The target, a galectin from Strongyloidea nematodes: MIGMGAGVGPSPVIYNSATPAELHIPSFGNGKRVQLVLIPLPGASRFHVNLRTGSDIALHFNPRFDENAVVCNSTSNGGWLNEERAEMPFRTERVYTLEFVANYGQIQVLLNGAPLTSFSERLPSSEIHSVEIGGDVHVHSAHIH

The starting design, a 63-residue minibinder: QESEYEKEQLKQFLKAFKALLKTAKKYKYSPSEYKQIKKTLEKEFKSHFKDTKDGKYYEKLLQ

Predicted structure:
Amino acid sequence: MIGMGAGVGPSPVIYNSATPAELHIPSFGNGKRVQLVLIPLPGASRFHVNLRTGSDIALHFNPRFDENAVVCNSTSNGGWLNEERAEMPFRTERVYTLEFVANYGQIQVLLNGAPLTSFSERLPSSEIHSVEIGGDVHVHSAHIH
Amino acid sequence: QESEYEKEQLKQFLKAFKALLKTAKKYKYSPSEYKQIKKTLEKEFKSHFKDTKDGKYYEKLLQ
């Protein structure tokens, strides 16, 4: 029994945190989702959510107030690949529920329960083992469902 | 044991809940924005605490 939780990770949920924040994902894939409740800070320039596979980022989700766009990308061998851009729905000082859901070959992004964008995977979503939140945002909560 | 873990999680949830409501009041959220926040908090509570003995406290916070 002892040792079954080898490398007992951080808490399965984060509440009321500044960035940077990180949450370990024991398994990510079919039927699992990352759920974040975020508040972009007054005067925010950018914030990001990274779904990581170790040294690479499977999805970099990057709302940019200074460009009025959501920018999505991934890395391979530490290098950025092609950007994909979507409409900017975020306002500063407002609460948003943001969800990332793996559906075979795609990571779906939902905002307040509605589809925002989808990102075609380059790395298997099953290899995602952490989520990082950074930039000009307050983390009300982060957990894996 | 899981009882102590659950108590700590509820404590952190309640702290974050109060902070979120304070933010909504500070920035004068509309009734629809406030309803969305309450819906979000109810969903979080149900996924973590729906079978706890503290259900009475949950009801007070969501009123």
């Amino acid at each position: 029994m002892i040792g079954m939780g080898a490398g007992v990770g951080p808490s399965p949920v984060i509440y009321n945190s500044a960035t940077p924040a990180e949450l370990h994902i024991p398994s990510f894939g079919n039927g699992k989702r990352v759920q974040l409740v975020l508040i972009p800070l007054p005067g925010a320039s950018r914030f990001h959510v990274n779904l990581r596979t170790g040294s690479d980022i499977a999805l970099h989700f990057n709302p940019r107030f200074d460009e009025n766009a959501v920018v999505c990308n991934s890395t391979s061998n530490g290098g950025w690949l092609n950007e994909e851009r979507a409409e900017m729905p975020f306002r500063t000082e407002r609460v948003y529920t943001l969800e990332f859901v793996a559906n075979y070959g795609q990571i779906q992004v939902l905002l307040n329960g509605a589809p925002l964008t989808s990102f075609s995977e380059r790395l298997p979503s099953s290899e995602i083992h952490s989520v990082e939140i950074g930039g000009d945002v307050h983390v009300h909560s982060a957990h894996i469902h | 044991q899981e009882s102590e873990y659950e108590k700590e999680q509820l404590k952190q949830f309640l702290k974050a809940f109060k902070a979120l409501l304070k933010t909504a009041k500070k920035y004068k959220y509309s009734p629809s924005e406030y309803k969305q926040i309450k819906k979000t908090l109810e969903k979080e509570f149900k996924s973590h605490f729906k079978d706890t003995k503290d259900g009475k406290y949950y009801e007070k916070l969501l009123q």

The site lay across the target's strands and an adjoining loop. From the binder's first helix, Q12, F13 and A16 gathered around target Y15, while L20 lay against target I39, V95 and H140. Binder Y27, Y29 and E33 met the target loop running from E93 to V95, and the second helix reached target V37, T97 and S141, among others.

All structures and binding outcomes here were computed, and none was measured experimentally. Each step made one or more replacements in the incumbent, the best design so far. Residues belong to the binder unless marked as the target's.

The Y27A variant was one to drop, predicted to bind worse than the starting design. Y27, near the end of the first helix, had rested against target E93, and with alanine the binder could not be placed reliably. Losing the ring may have removed support at the target loop.

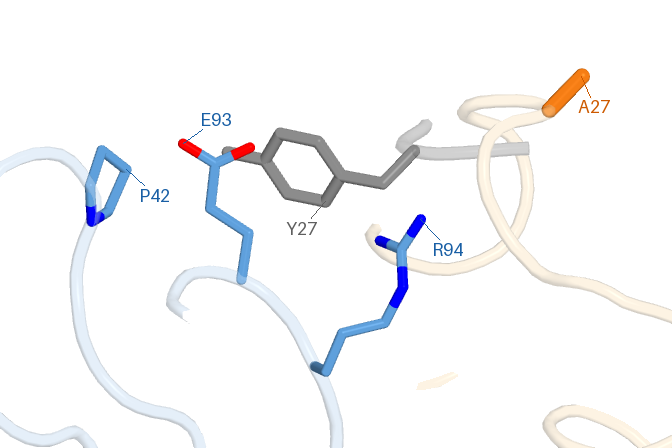
Y27A, laid onto the earlier pose, with the old side chain gray, the new one orange, and target P42, E93 and R94 blue. Here and below, any dashes link polar atoms that lie close in one sampled model; a bond that most other predictions lack is treated as absent in the text.

Introduced into the incumbent, F17A produced a large gain in predicted binding and was carried forward. Both phenylalanine and alanine at this first-helix position only grazed target H140, so the contacts did not explain the gain.

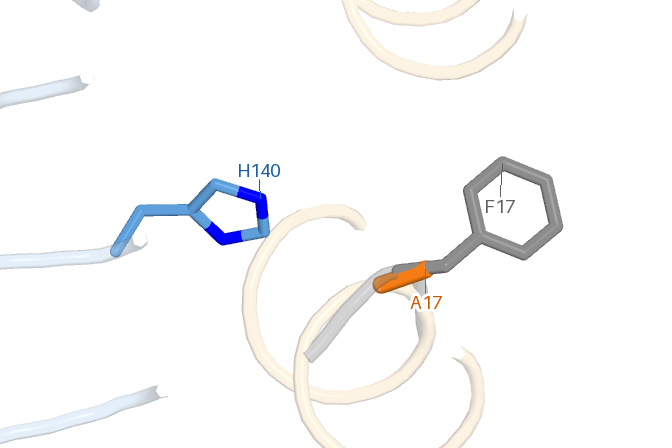
F17A beside target H140.

For F13Y+L20I, binding was expected to be far weaker than the incumbent's. F13 had lain against target Y15, and L20 against target I39 and H140, but the variant had no dependable bound arrangement. Tyrosine adds a hydroxyl, and isoleucine moves a branch next to the backbone. Either could have disturbed the first helix's fit.

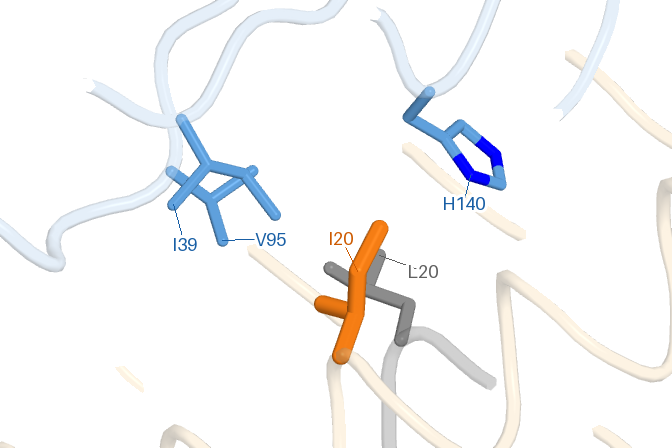
L20I among target I39, V95 and H140.

Assessed alone, L20V fell far short of the incumbent in predicted binding, and again the binder's placement was uncertain. Valine is shorter than leucine and less comfortable in a helix, so in this background it may have covered the patch around target I39 poorly.

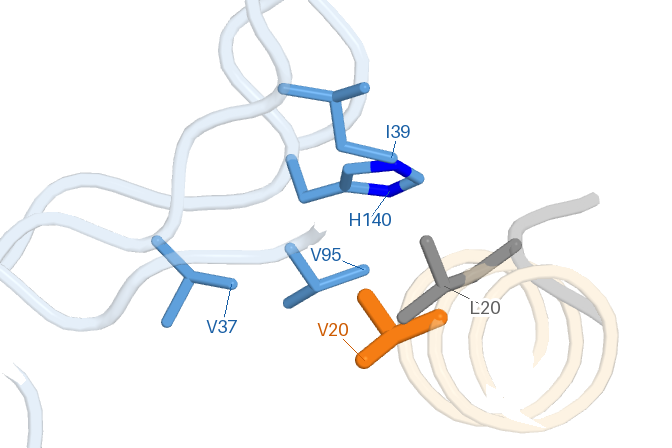
L20V with target V37, I39, V95 and H140.

The A16S+A19I form was predicted to grip the target more tightly, and it became the incumbent. A16 had touched target Y15, whereas serine sat against target N16 and hydrogen-bonded to target H138 and H140. Position 19 went from skimming target N16 to resting on target H138. Along the same helix, Q12 gained a hydrogen bond to target N16, and F13 reached target H140. A small hydroxyl suits histidine's ring nitrogens, and a hydrocarbon side chain can cover its face, but neither replacement could be credited separately.

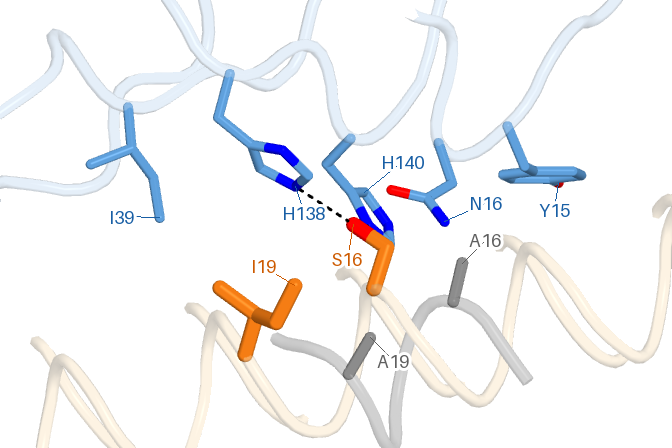
A16S+A19I with target Y15, N16, I39, H138 and H140.

The L62I variant brought no predicted gain or loss and was not kept. This third-helix position made no lasting contact with the target as either leucine or isoleucine.

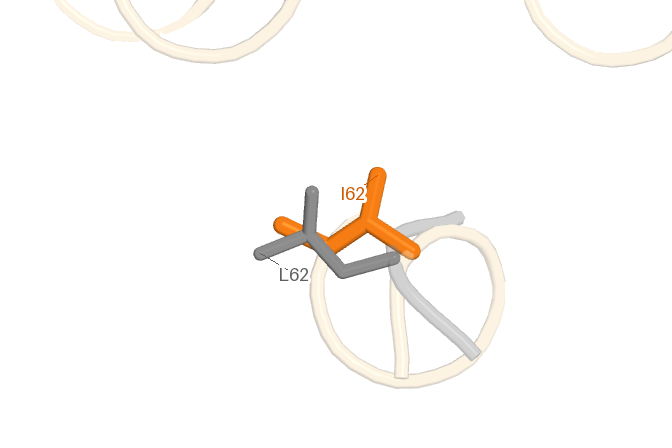
L62I, with no target residue near enough to draw.

In the incumbent, A17E+I19A produced a large loss in computed binding. Glutamate at 17 only brushed target H140, as alanine had. Position 19 lost its contact with target H138, and the hydrogen bond from S16 to that histidine also disappeared. Isoleucine may have helped seat the serine, although the new charge at 17 could also have been responsible.

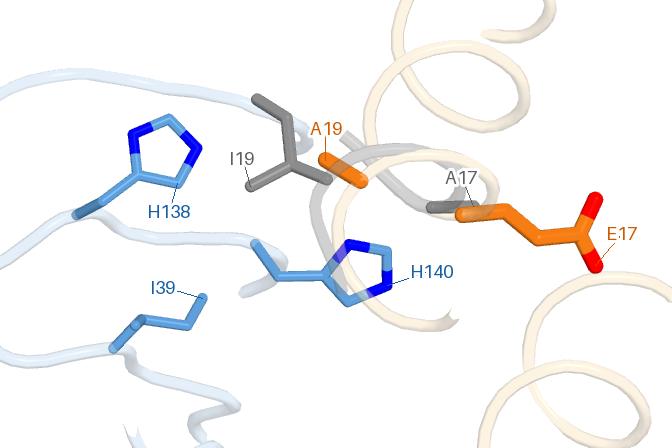
A17E+I19A near target I39, H138 and H140.

For H48R, binding was expected to be on par with the incumbent's, so histidine stayed. Its ring, on the second helix, had nestled against target V13 and Y15, while arginine made only glancing contact with those residues and target S11. Q9 newly leaned on target Y15, perhaps compensating.

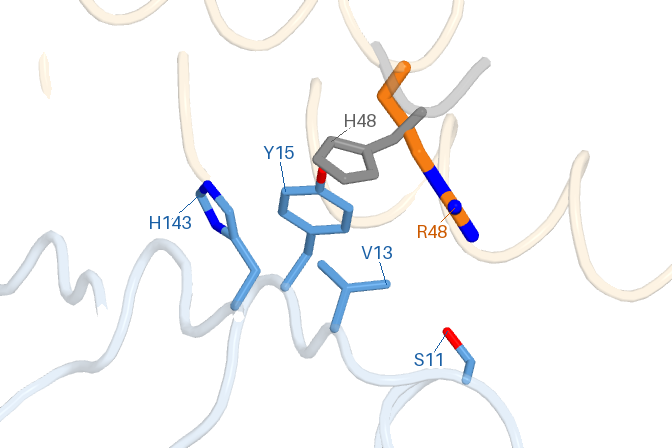
H48R with target S11, V13, Y15 and H143.

When G55L+Y58F was assessed, it outperformed the incumbent in predicted binding and took its place. Neither third-helix position held a contact with the target before or after, so the interface offered no explanation. Leucine favors a helix more than glycine does, and phenylalanine is less polar than tyrosine. The pair might therefore have steadied the binder's own fold.

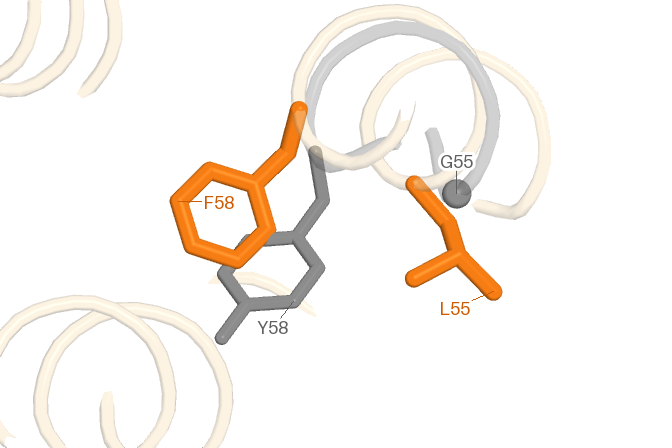
G55L+Y58F, with no target residue within drawing distance.

The Y5E+Y27A form was modelled as gripping about as tightly as the incumbent, which stayed. Position 5 traded faint contacts with target M4 and V13 for one with target P10. A27 scarcely reached target E93 and R94, and Y29 lost its hydrogen bond to the backbone of target E93 and its packing against target V95. However, T23 settled against target R94 and V95, and K26 formed a salt bridge with target E93. These contacts might explain why Y27A was tolerated here, though both the background and the accompanying replacement differed from the first step.

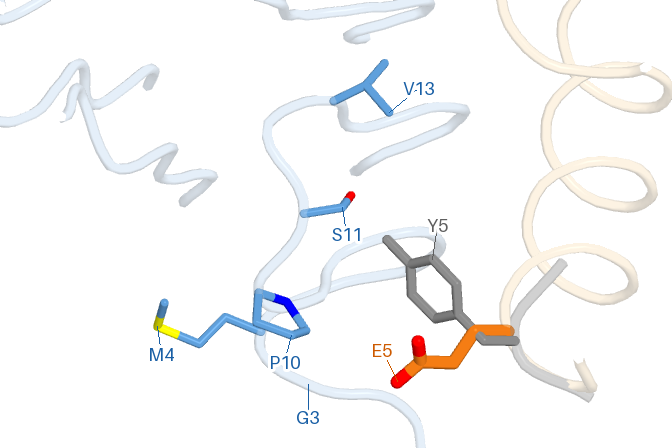
Y5E near target M4, P10, S11 and V13.

The F13Y+L20V variant was dropped, with weaker predicted binding. Tyrosine preserved the contacts with target Y15 and H140. Valine kept target V95 and H140 but no longer reached target I39. Although T23 and Y27 gained contacts with the target loop, Q12, I19 and T23 came away from target Y15, H138 and I39, respectively, suggesting that the first helix had shifted.

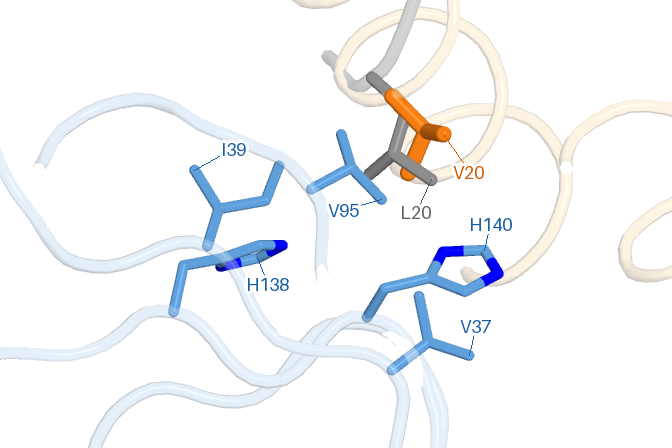
L20V, made alongside F13Y, with target I39, V95, H138 and H140.

Introducing L20V+K53E lowered predicted binding relative to the incumbent. Position 53, on the third helix, had no persistent target contact with either charge. Position 20 again lost target I39, I19 lost target H138, and T23 moved from target I39 and E93 to target V95. A salt bridge from K26 to target E93 and a contact from Y27 to target R94 apparently did not make up the difference.

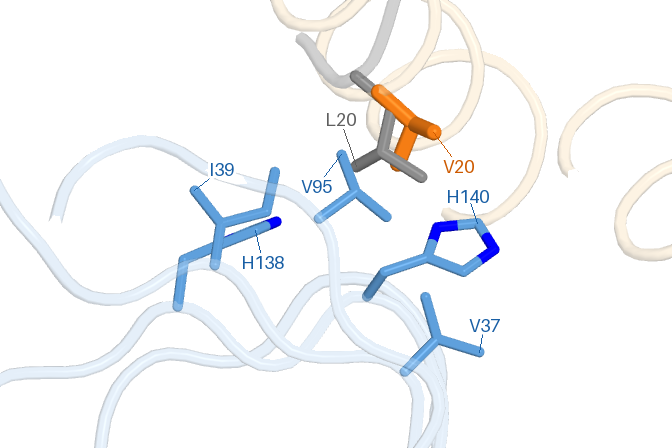
L20V, made alongside K53E, with target I39, V95, H138 and H140.

For L20V+L62I, binding was expected to roughly match the incumbent's, and the pair was not adopted. Position 62 still had no lasting target contact, and the gains and losses around V20 repeated those of the previous step. The contacts thus did not explain the different outcomes. The cost of valine seemed to depend on the rest of the binder.

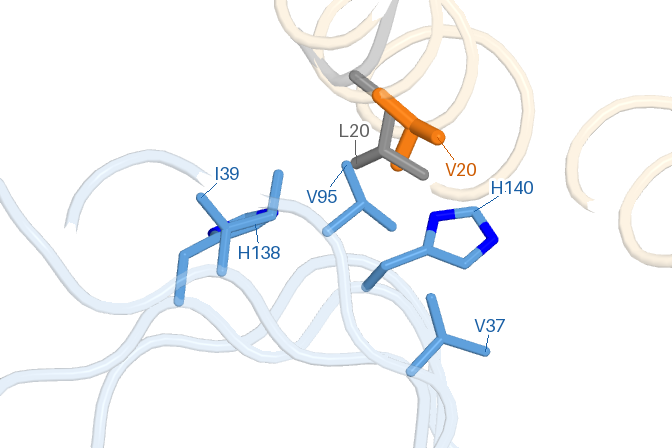
L20V, made alongside L62I, with target I39, V95, H138 and H140.

On assessment, Y5A+E44Q was predicted to perform like the incumbent and was set aside. Position 5 gave up only marginal contacts with target M4 and V13. On the second helix, glutamine retained glutamate's contact with target Y15 and its hydrogen bonds to target H140 and S141, suggesting that hydrogen bonding mattered more here than charge.

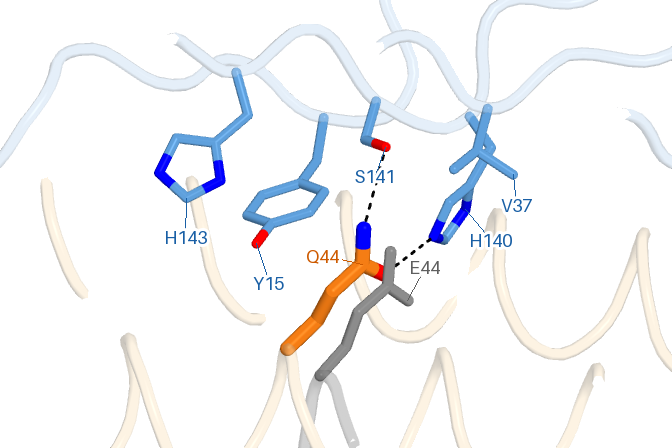
E44Q with target Y15, H140, S141 and H143.

The L20G form was predicted to hold the target far less tightly than the incumbent. Leucine had spanned target I39, V95 and H140, and glycine yielded no trustworthy complex. Removing the side chain probably both uncovered this largely hydrophobic patch and loosened the helix.

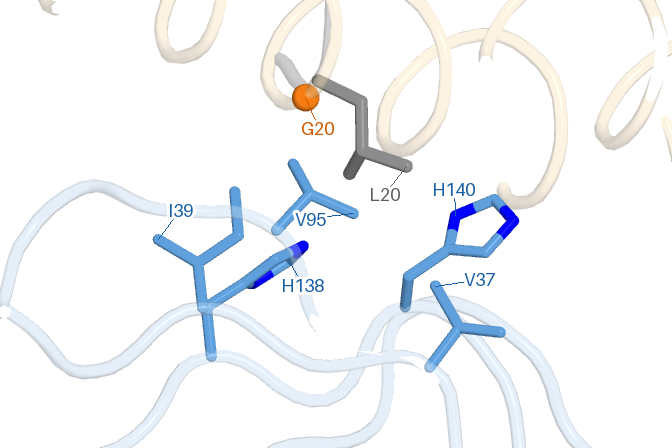
L20G, laid onto the earlier pose, with target V37, I39, V95 and H140.

The T23L+Y27H variant offered neither gain nor loss in computed binding, leaving the incumbent in place. Leucine touched target I39 and E93 as threonine had. Histidine stayed against target E93 and added hydrogen bonds to its backbone and to target R94, while K26 paired with target E93. In exchange, Y29 lost its bond to that backbone and its packing against target V95, and I19 left target H138. The new interactions may simply have replaced old ones.

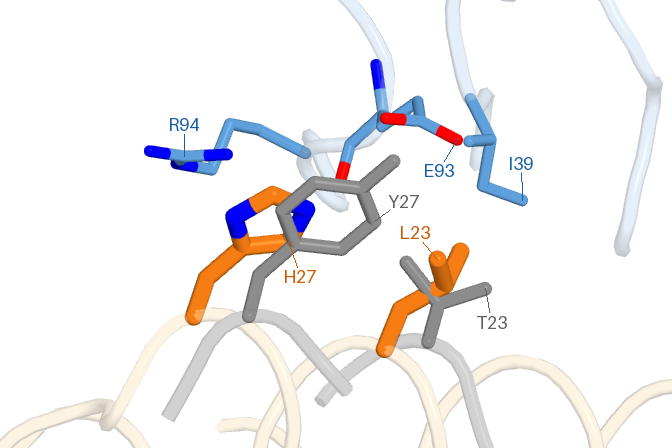
T23L+Y27H beside target I39, E93 and R94.

Placed in the incumbent, E33V+E44P caused a large predicted loss, with no credible bound arrangement. E33 had formed a salt bridge with target R94, and E44 had hydrogen-bonded to target H140 and S141. Neither new side chain could do the same, and proline may also have distorted the second helix. Their shares of the loss could not be separated.

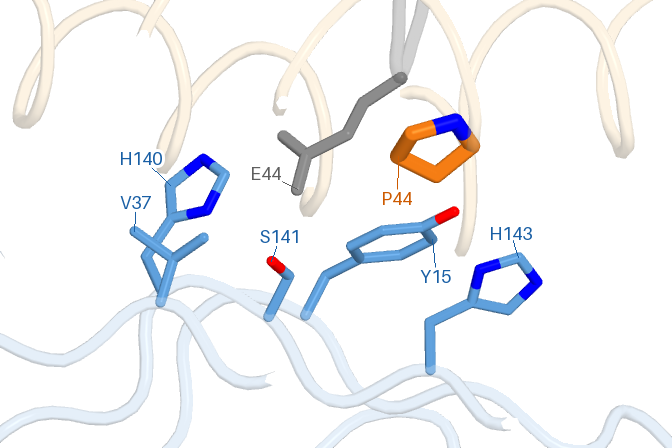
E44P with target Y15, H140, S141 and H143.

For Q12H+Y29L, expected binding was far weaker than the incumbent's, and the binder could not be positioned with confidence. Q12 had touched target Y15 and hydrogen-bonded to target N16. Y29, in the loop after the first helix, had lain against target R94 and V95 and bonded to the backbone of target E93 and V95. Leucine lacks tyrosine's ring and hydroxyl, and histidine presents its polar atoms differently from glutamine, so either could have contributed.

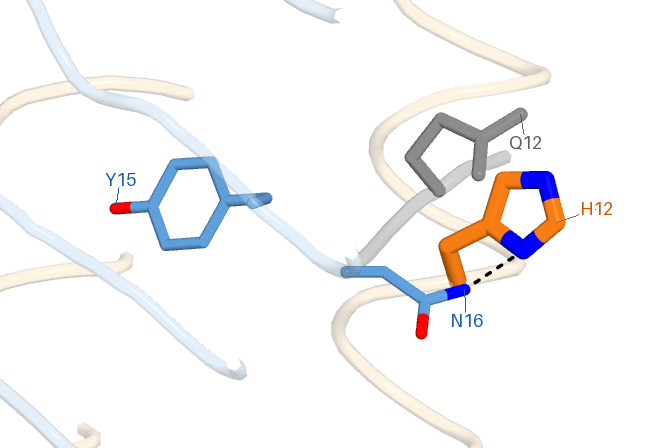
Q12H beside target Y15 and N16.

The best design overall carried A16S+F17A+A19I+G55L+Y58F and was predicted to bind far better than the start, with a confidently modelled interface.

Its sequence: QESEYEKEQLKQFLKSAKILLKTAKKYKYSPSEYKQIKKTLEKEFKSHFKDTKDLKYFEKLLQ

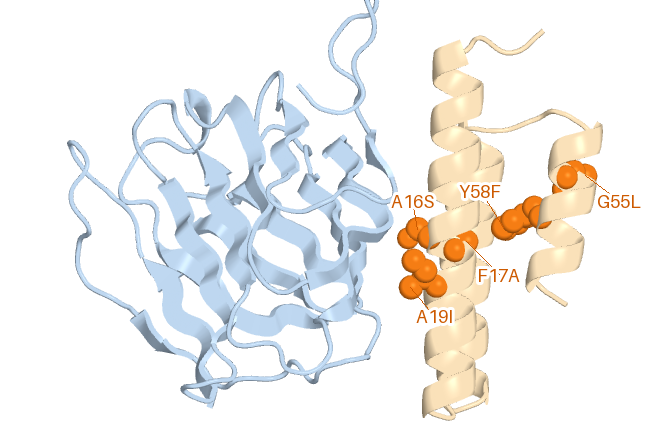
The final complex, with the target pale blue, the binder pale orange and the side chains changed from the start as orange spheres.

For this target, the predictions favored a hydrophobic center with polar contacts around it. Leucine at 20 best suited target I39, V95 and H140, and an aromatic ring at 13 lay against target Y15. A small hydroxyl at 16 together with a larger hydrophobic side chain at 19 served target H138 and H140. Around these, the favored design kept glutamine at 12 for target N16, tyrosine at 29 for the target loop's backbone, an acid at 33 for target R94, and a hydrogen-bonding side chain at 44, where glutamine also served. Alanine at 17 and the L55 and F58 pair helped with little or no direct contact.

The predictions argued against shortening L20, restoring phenylalanine at 17, or stripping Y27 on its own. They also disfavored the pairs that combined a charge at 17 with a trimmed position 19, or disrupted the polar contacts at 12 and 29 or at 33 and 44.